# Mutating a minibinder against a replication-relaxation family protein

The target is a replication-relaxation family protein from Gammaproteobacteria.

Target sequence: MTLEQYNVSHAKRQARNAEKTRLTLRWLREELCSTAELVARRLGIAAVQPVYRFLDSLVAKGLLVRAKYPVDGRQVSVWGLTPHGVAFSLGSPQNSEKIVR

Starting minibinder: QISSKDIVMFLLDGIYYIRHRRIGKMYAIPESNKNGDAVEVAPEDHPEAARLAEELFREKAARQ

Predicted complex (target, then binder):
Amino acid sequence: MTLEQYNVSHAKRQARNAEKTRLTLRWLREELCSTAELVARRLGIAAVQPVYRFLDSLVAKGLLVRAKYPVDGRQVSVWGLTPHGVAFSLGSPQNSEKIVR
Amino acid sequence: QISSKDIVMFLLDGIYYIRHRRIGKMYAIPESNKNGDAVEVAPEDHPEAARLAEELFREKAARQ
């Protein structure tokens, strides 16, 4: 793999991740909270485990909060927006990309 | 399976609340202990949070 091929591949992965983040944050702003299964369905991702990890990566960035609570004797996890996540979802990350230099 | 229509989560005065309308329960997580287990709380002990939860459910239903 050449350096150029690596750089293109890396940029594509980052673009996909940024789009997933934008869609997920907008979705959570509209729905107020969600399970990983519902996010997976809305993103068109068949497996829930990668979505669980993706949501927790957003928690680590301070954009989401995860809560676990019992429903009918089983633990359920839901994610919701933090105030930072709300601001991020309403801001335009595209504006910061226009300023390169 | 849980429907997102039955749940709201919000921050009020440093506490994250979850209100689950199907089972009728409410939970709280202090912001200092977020991302952990929620503790069940009585809605009558948290009337402002209970009122906000109902307002959020109405707003959610209006978007549907």

Every structure and outcome here is a computed prediction, not an experimental measurement.

## D37Q+Q64L

This double mutant of the binder is predicted to be neutral, so the starting design remains the current lead. Asp37, on the binder's fourth strand, forms a salt bridge with target Lys68. Gln37 trades it for hydrogen bonds to the target's Lys68 backbone and Gln75, which may compensate. At the binder's C-terminus, Gln64 only grazes target Glu31, and Leu64 makes no lasting contact.

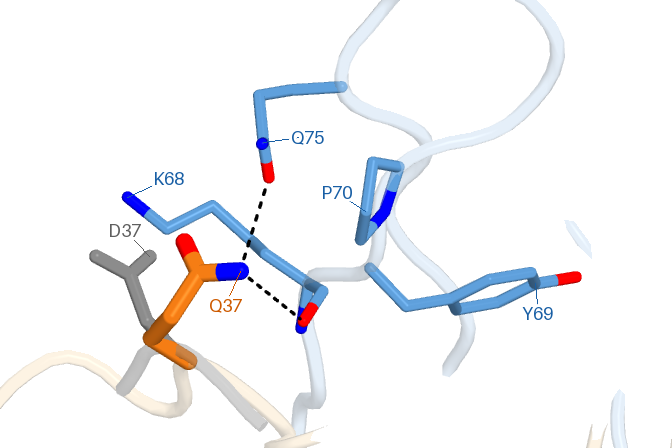
D37Q near target Lys68, Tyr69, Pro70 and Gln75, with the old side chain gray, the new one orange and target residues blue. Each close-up shows one of several predicted models, with close polar atoms joined by dashes; the text follows the consensus of the predictions, so the two can differ.

## N35E

The modelled interaction gets stronger, and N35E becomes the current lead. Asn35, also on the fourth strand, hydrogen-bonds with target Arg66. Glu35 instead packs against that arginine and forms a salt bridge, despite lying near the like charge of target Asp56. The binder's Lys34 and Gly36 gain backbone hydrogen bonds with Arg66, so the benefit may come from altered strand pairing rather than from charge.

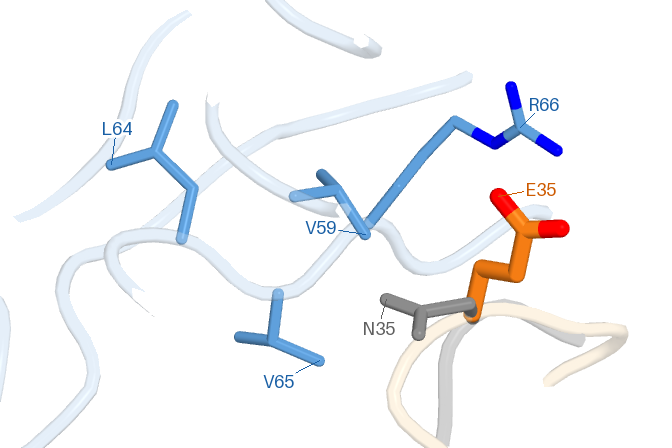
N35E beside target Val59, Leu64, Val65 and Arg66.

## S4W+H20R

Predicted affinity falls sharply, and the mutant is dropped. In the current lead, loop residue Ser4 hydrogen-bonds to target Glu31, and His20, on the second strand, packs against target Tyr69. The mutant has no reliable binding pose, so its contacts cannot be read. A bulky tryptophan may not fit where serine sits, or arginine may disturb the Tyr69 site.

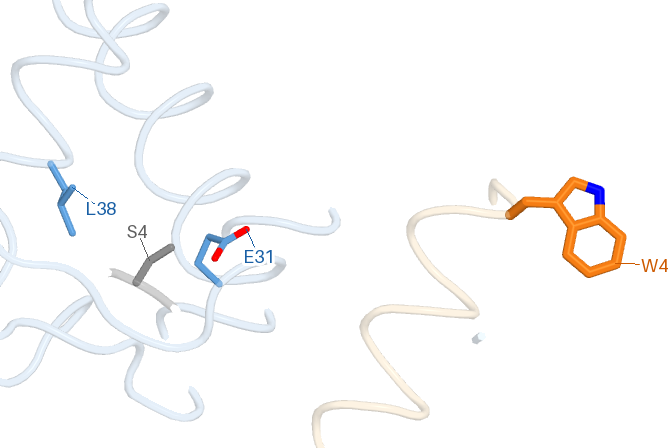
S4W near target Glu31 and Leu38, with the mutant superimposed on the earlier design's pose.

## Y16V+G36D

This mutant is a far poorer predicted binder and is discarded. Tyr16, on the second strand, rests on target Val65, whereas the smaller Val16 merely brushes target Ala67. Gly36 pairs with the backbones of target Arg66 and Lys68, but Asp36 keeps only the Lys68 pairing. Binder Lys34 also loses its bond to Arg66, and binder Leu11 leaves target Pro83. Lost packing and frayed strand pairing could both contribute.

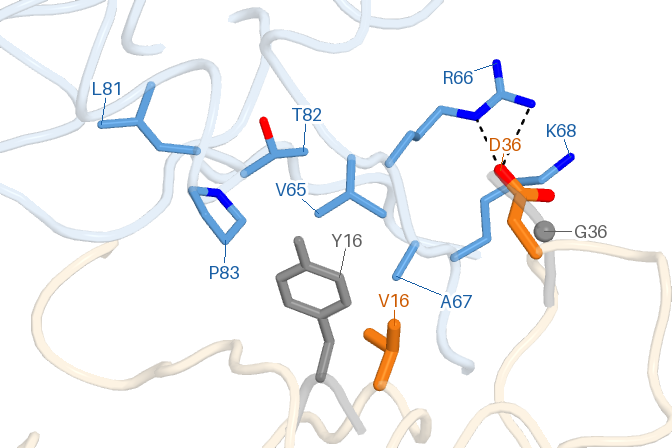
G36D and Y16V with target Val65 to Lys68 and Leu81 to Pro83.

## I2V+H20D

Together these mutations are predicted to be beneficial, and both join the current lead. In the binder's N-terminal loop, Ile2 packs on target Val76, while Val2 also reaches target Thr35 and Val71. Asp20 preserves the packing of His20 on target Tyr69 and adds a hydrogen bond, for which a carboxylate and a tyrosine hydroxyl are well suited. Either change could account for the gain.

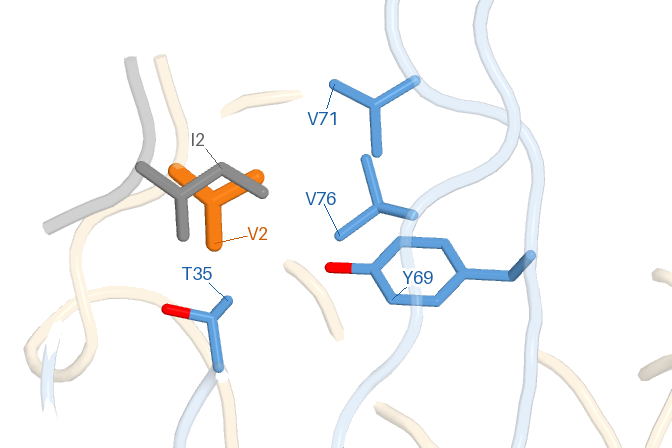
I2V among target Thr35, Tyr69, Val71 and Val76.

## I18T+R63I

The modelled interaction gets weaker, so neither mutation is kept. On the second strand, Thr18 packs on target Tyr69 as Ile18 does, but offers less nonpolar surface. Arg63, on the binder's helix, packs on target Glu30 and hydrogen-bonds to its backbone. Ile63 has no side-chain donor and loses touch with the target. Binder Val2 and Arg22 also lose contacts, and small gains elsewhere apparently do not compensate.

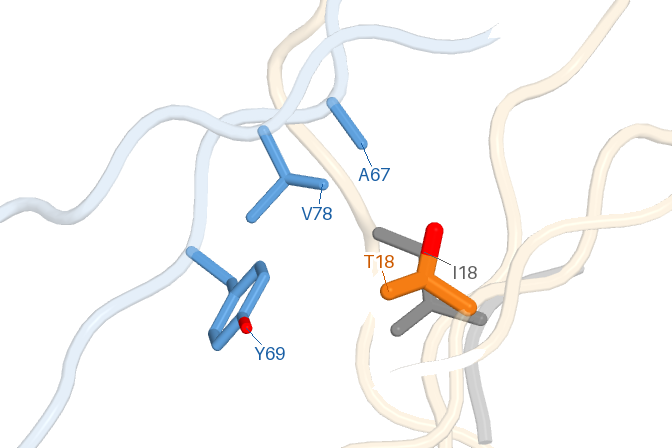
I18T near target Ala67, Tyr69 and Val78.

## D20E+G36A

This mutant is expected to be a weaker binder, and the current lead stands. Glu20, one methylene longer than Asp20, still packs on target Tyr69 but loses the hydrogen bond. Ala36 gives up the glycine's backbone pairing with target Lys68 and only skims that residue and Ala67. Both substitutions look conservative, yet each may upset the geometry that a hydrogen bond requires.

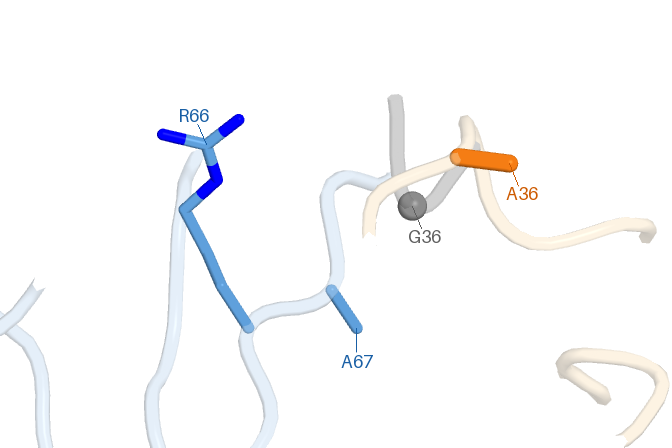
G36A beside target Arg66 and Ala67.

## I7W+R22H

Predicted affinity holds steady, and the pair is not adopted. Ile7, on the first strand, touches target Cys33. Trp7 extends that packing to target Thr35, Leu38 and Val78 and hydrogen-bonds to Tyr69. However, binder Val2 loses its packing, and His22 lacks the salt bridge that loop residue Arg22 makes with target Asp72. The gains and losses may cancel.

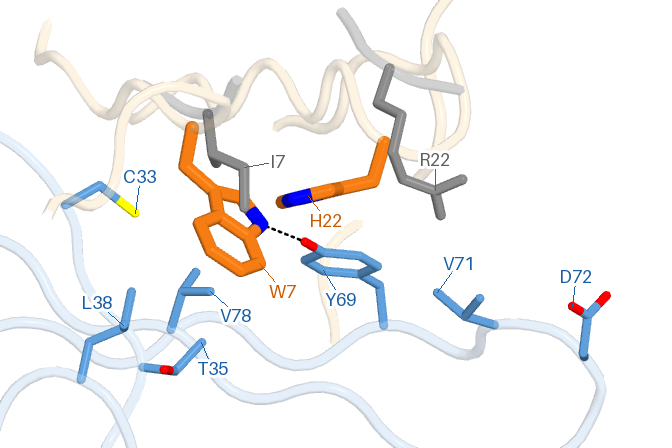
I7W and R22H with target Cys33, Thr35, Leu38, Tyr69, Val71, Asp72 and Val78.

## M9R

This single mutation is predicted to be strongly deleterious and is rejected. Met9, on the first strand, packs against target Cys33 and Val65, while the arginine mutant cannot be placed on the target with confidence. The likely cause is a charged group forced into a largely nonpolar site, where shedding its water would be costly.

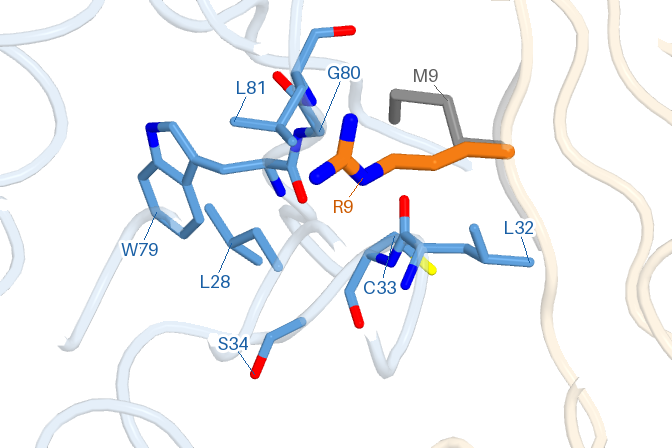
M9R near target Leu28, Leu32 to Ser34 and Trp79 to Leu81, with the mutant superimposed on the earlier design's pose.

## V39E

The modelled interaction is essentially unchanged, as is the current lead. Position 39 lies in a loop after the binder's fourth strand, and neither valine nor glutamate makes a persistent target contact there. The added charge probably stays clear of the interface.

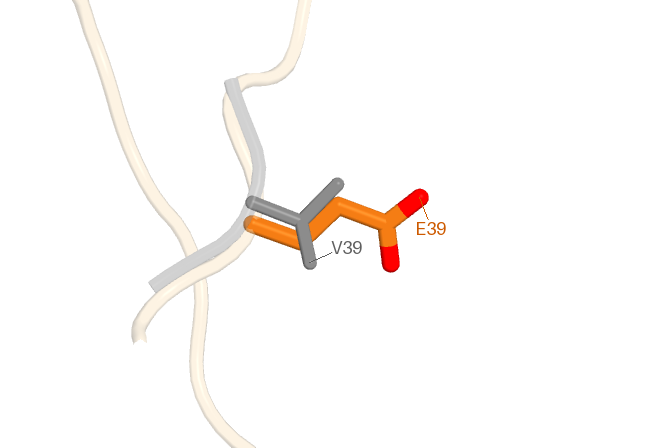
V39E, with no target residue close enough to be drawn.

## I18L+K60W

Predicted affinity falls, and the mutant is set aside. Leu18 keeps the isoleucine's contact with target Tyr69 and adds one with Val78. On the binder's helix, Lys60 packs on target Glu31 and Leu32 and hydrogen-bonds to the Glu31 backbone, but Trp60 retains only the Glu31 packing. A rigid ring may be a poor substitute for a flexible donor, although Leu18 could share the blame.

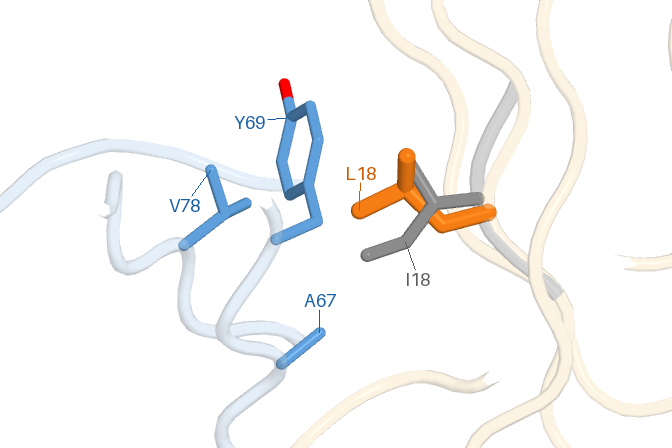
I18L near target Ala67, Tyr69 and Val78.

## Y16W+D20L

The result is a poorer predicted binder, which is not carried forward. Trp16 covers target Val65 and Thr82 just as Tyr16 does. Leu20 still packs on target Tyr69 but cannot reproduce the hydrogen bond from Asp20, and binder Val2 loses its packing. The missing bond is a plausible cause, since the Glu20 mutant also lacks it, but neither comparison isolates position 20.

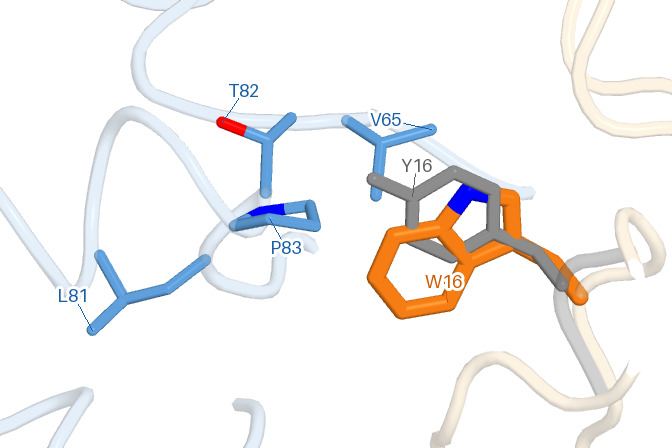
Y16W with target Val65, Leu81, Thr82 and Pro83.

## E35K

Reversing this charge is predicted to be neutral, and Glu35 stays. In this comparison, both glutamate and lysine make only glancing contact with target Arg66 and Lys68. The salt bridge seen with N35E therefore seems dispensable, and is unlikely to be the whole reason for that earlier gain.

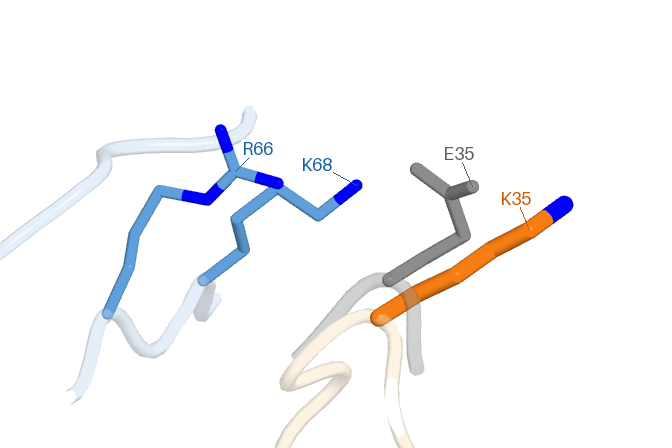
E35K beside target Arg66 and Lys68.

## Y27F+I29M

This mutant is expected to be a stronger binder and takes over as the current lead. Both positions lie on the third strand. Phe27 packs on target Tyr69 and Pro70 as Tyr27 does, and Met29 replaces Ile29 against target Ala67. Binder Val2 loses some packing, and binder Arg22 loses its salt bridge to target Asp72. The contacts do not explain the improvement, though a subtly better nonpolar fit is possible.

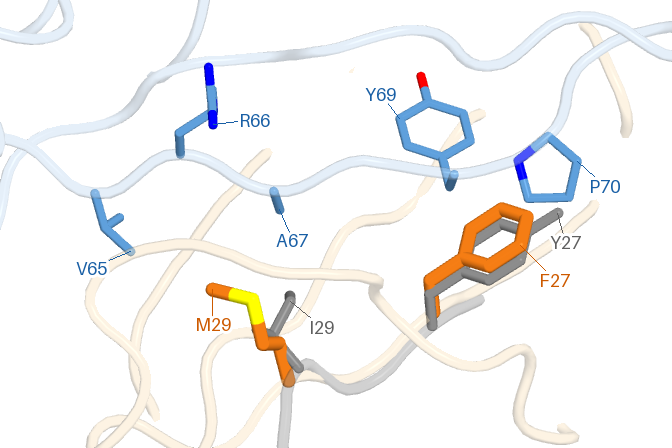
Y27F and I29M with target Val65, Arg66, Ala67, Tyr69 and Pro70.

## K34L+F57L

Predicted affinity stays about level, so the current lead is retained. Loop residue Lys34 hydrogen-bonds to target Arg66 through its backbone, which Leu34 does equally well. On the binder's helix, neither Phe57 nor Leu57 engages the target consistently. Binder Met9 picks up packing on target Trp79 and Gly80 without evident benefit.

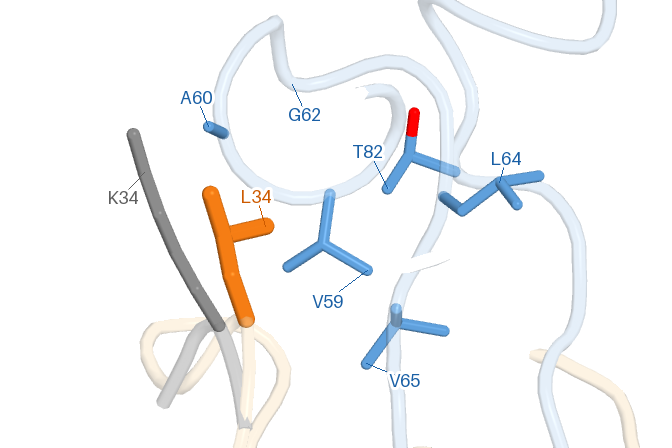
K34L near target Val59, Ala60, Gly62, Leu64, Val65 and Thr82.

## Y16L+R63Y

The modelled interaction gets much weaker, and both mutations are discarded. Leu16 still touches target Val65, but without the broad face of an aromatic ring. Tyr63 loses the arginine's hydrogen bond to the backbone of target Glu30, and binder Val8 comes away from target Leu32. Earlier mutants that shrink Tyr16 or replace Arg63 also suffer, so both changes are suspect.

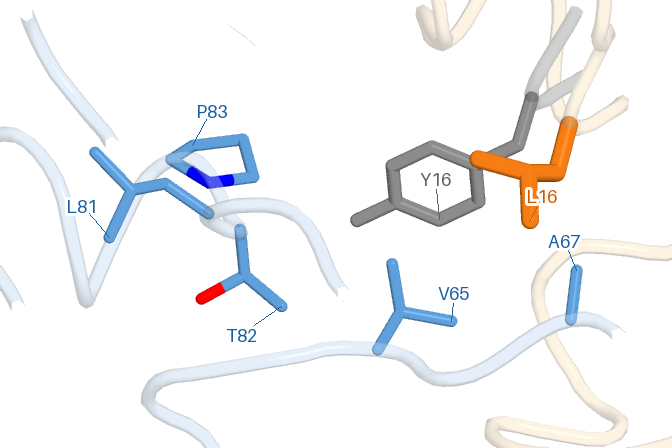
Y16L with target Val65, Ala67, Leu81, Thr82 and Pro83.

## Q1H

This mutation is predicted to be neutral and is not kept. At the binder's N-terminus, Gln1 grazes target Arg74, while His1 grazes target Arg41 instead. Such marginal contacts from a chain end probably contribute little.

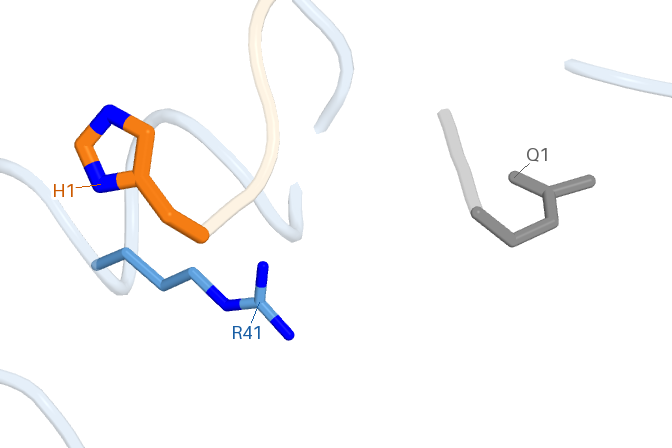
Q1H near target Arg41, with the earlier binder superimposed on the new pose.

## I18F+D37E

This pair gives a poorer predicted binder, leaving the current lead in place. Phe18 packs on target Tyr69 as Ile18 does, but binder Phe27 loses contact with target Pro70, perhaps through crowding. Glu37 loses the aspartate's salt bridge and only brushes target Lys68 and Gln75. The Gln37 mutant tolerates losing that bridge, though it makes replacement hydrogen bonds that Glu37 lacks.

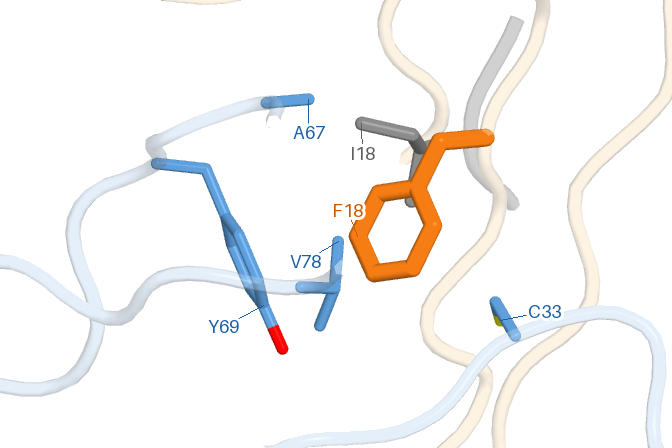
I18F with target Cys33, Ala67, Tyr69 and Val78.

## What the target wants from a binder

The best design carries I2V+H20D+Y27F+I29M+N35E. It is expected to be a much stronger binder than the starting design, and its interface is predicted with confidence.

Final minibinder: QVSSKDIVMFLLDGIYYIRDRRIGKMFAMPESNKEGDAVEVAPEDHPEAARLAEELFREKAARQ

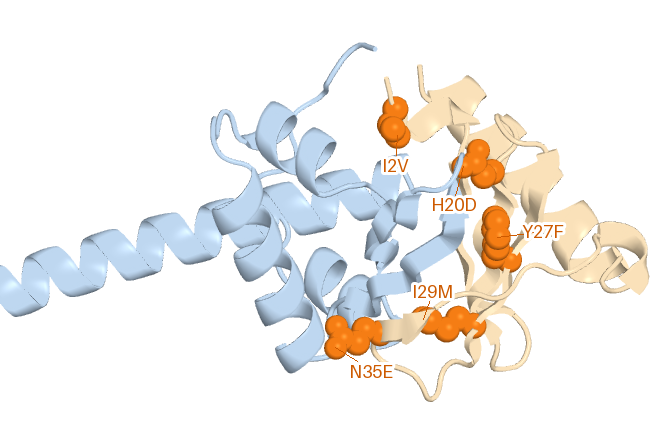
The final complex, with the target pale blue, the binder pale orange and side chains that differ from the start shown as orange spheres.

The predictions favor nonpolar packing against the target's strands and adjoining loop. Binder Met9 sits on target Cys33 and Val65, and a charged arginine there is the clearest substitution to avoid. The binder also places Tyr16 on target Val65, Ile18 and Phe27 on Tyr69, and Met29 on Ala67. Mutants with smaller residues at position 16, or with any tested replacement for Ile18, fare worse, although each carries a second mutation.

Binder residues 34 to 38 pair with the backbone of target Arg66 and Lys68. Here the predictions favor glycine at 36 and a long side chain of either charge at 35, while tolerating leucine at 34.

Polar anchors complete the interface: binder Asp20 to target Tyr69, Ser4 and Lys60 to Glu31, and Arg63 to Glu30. With the same caution about paired mutations, the predictions favor short hydrogen-bonding side chains at 4 and 20 and long, flexible donors at 60 and 63, and disfavor bulky or nonpolar replacements. Binder positions 1, 39 and 57 appear to matter little.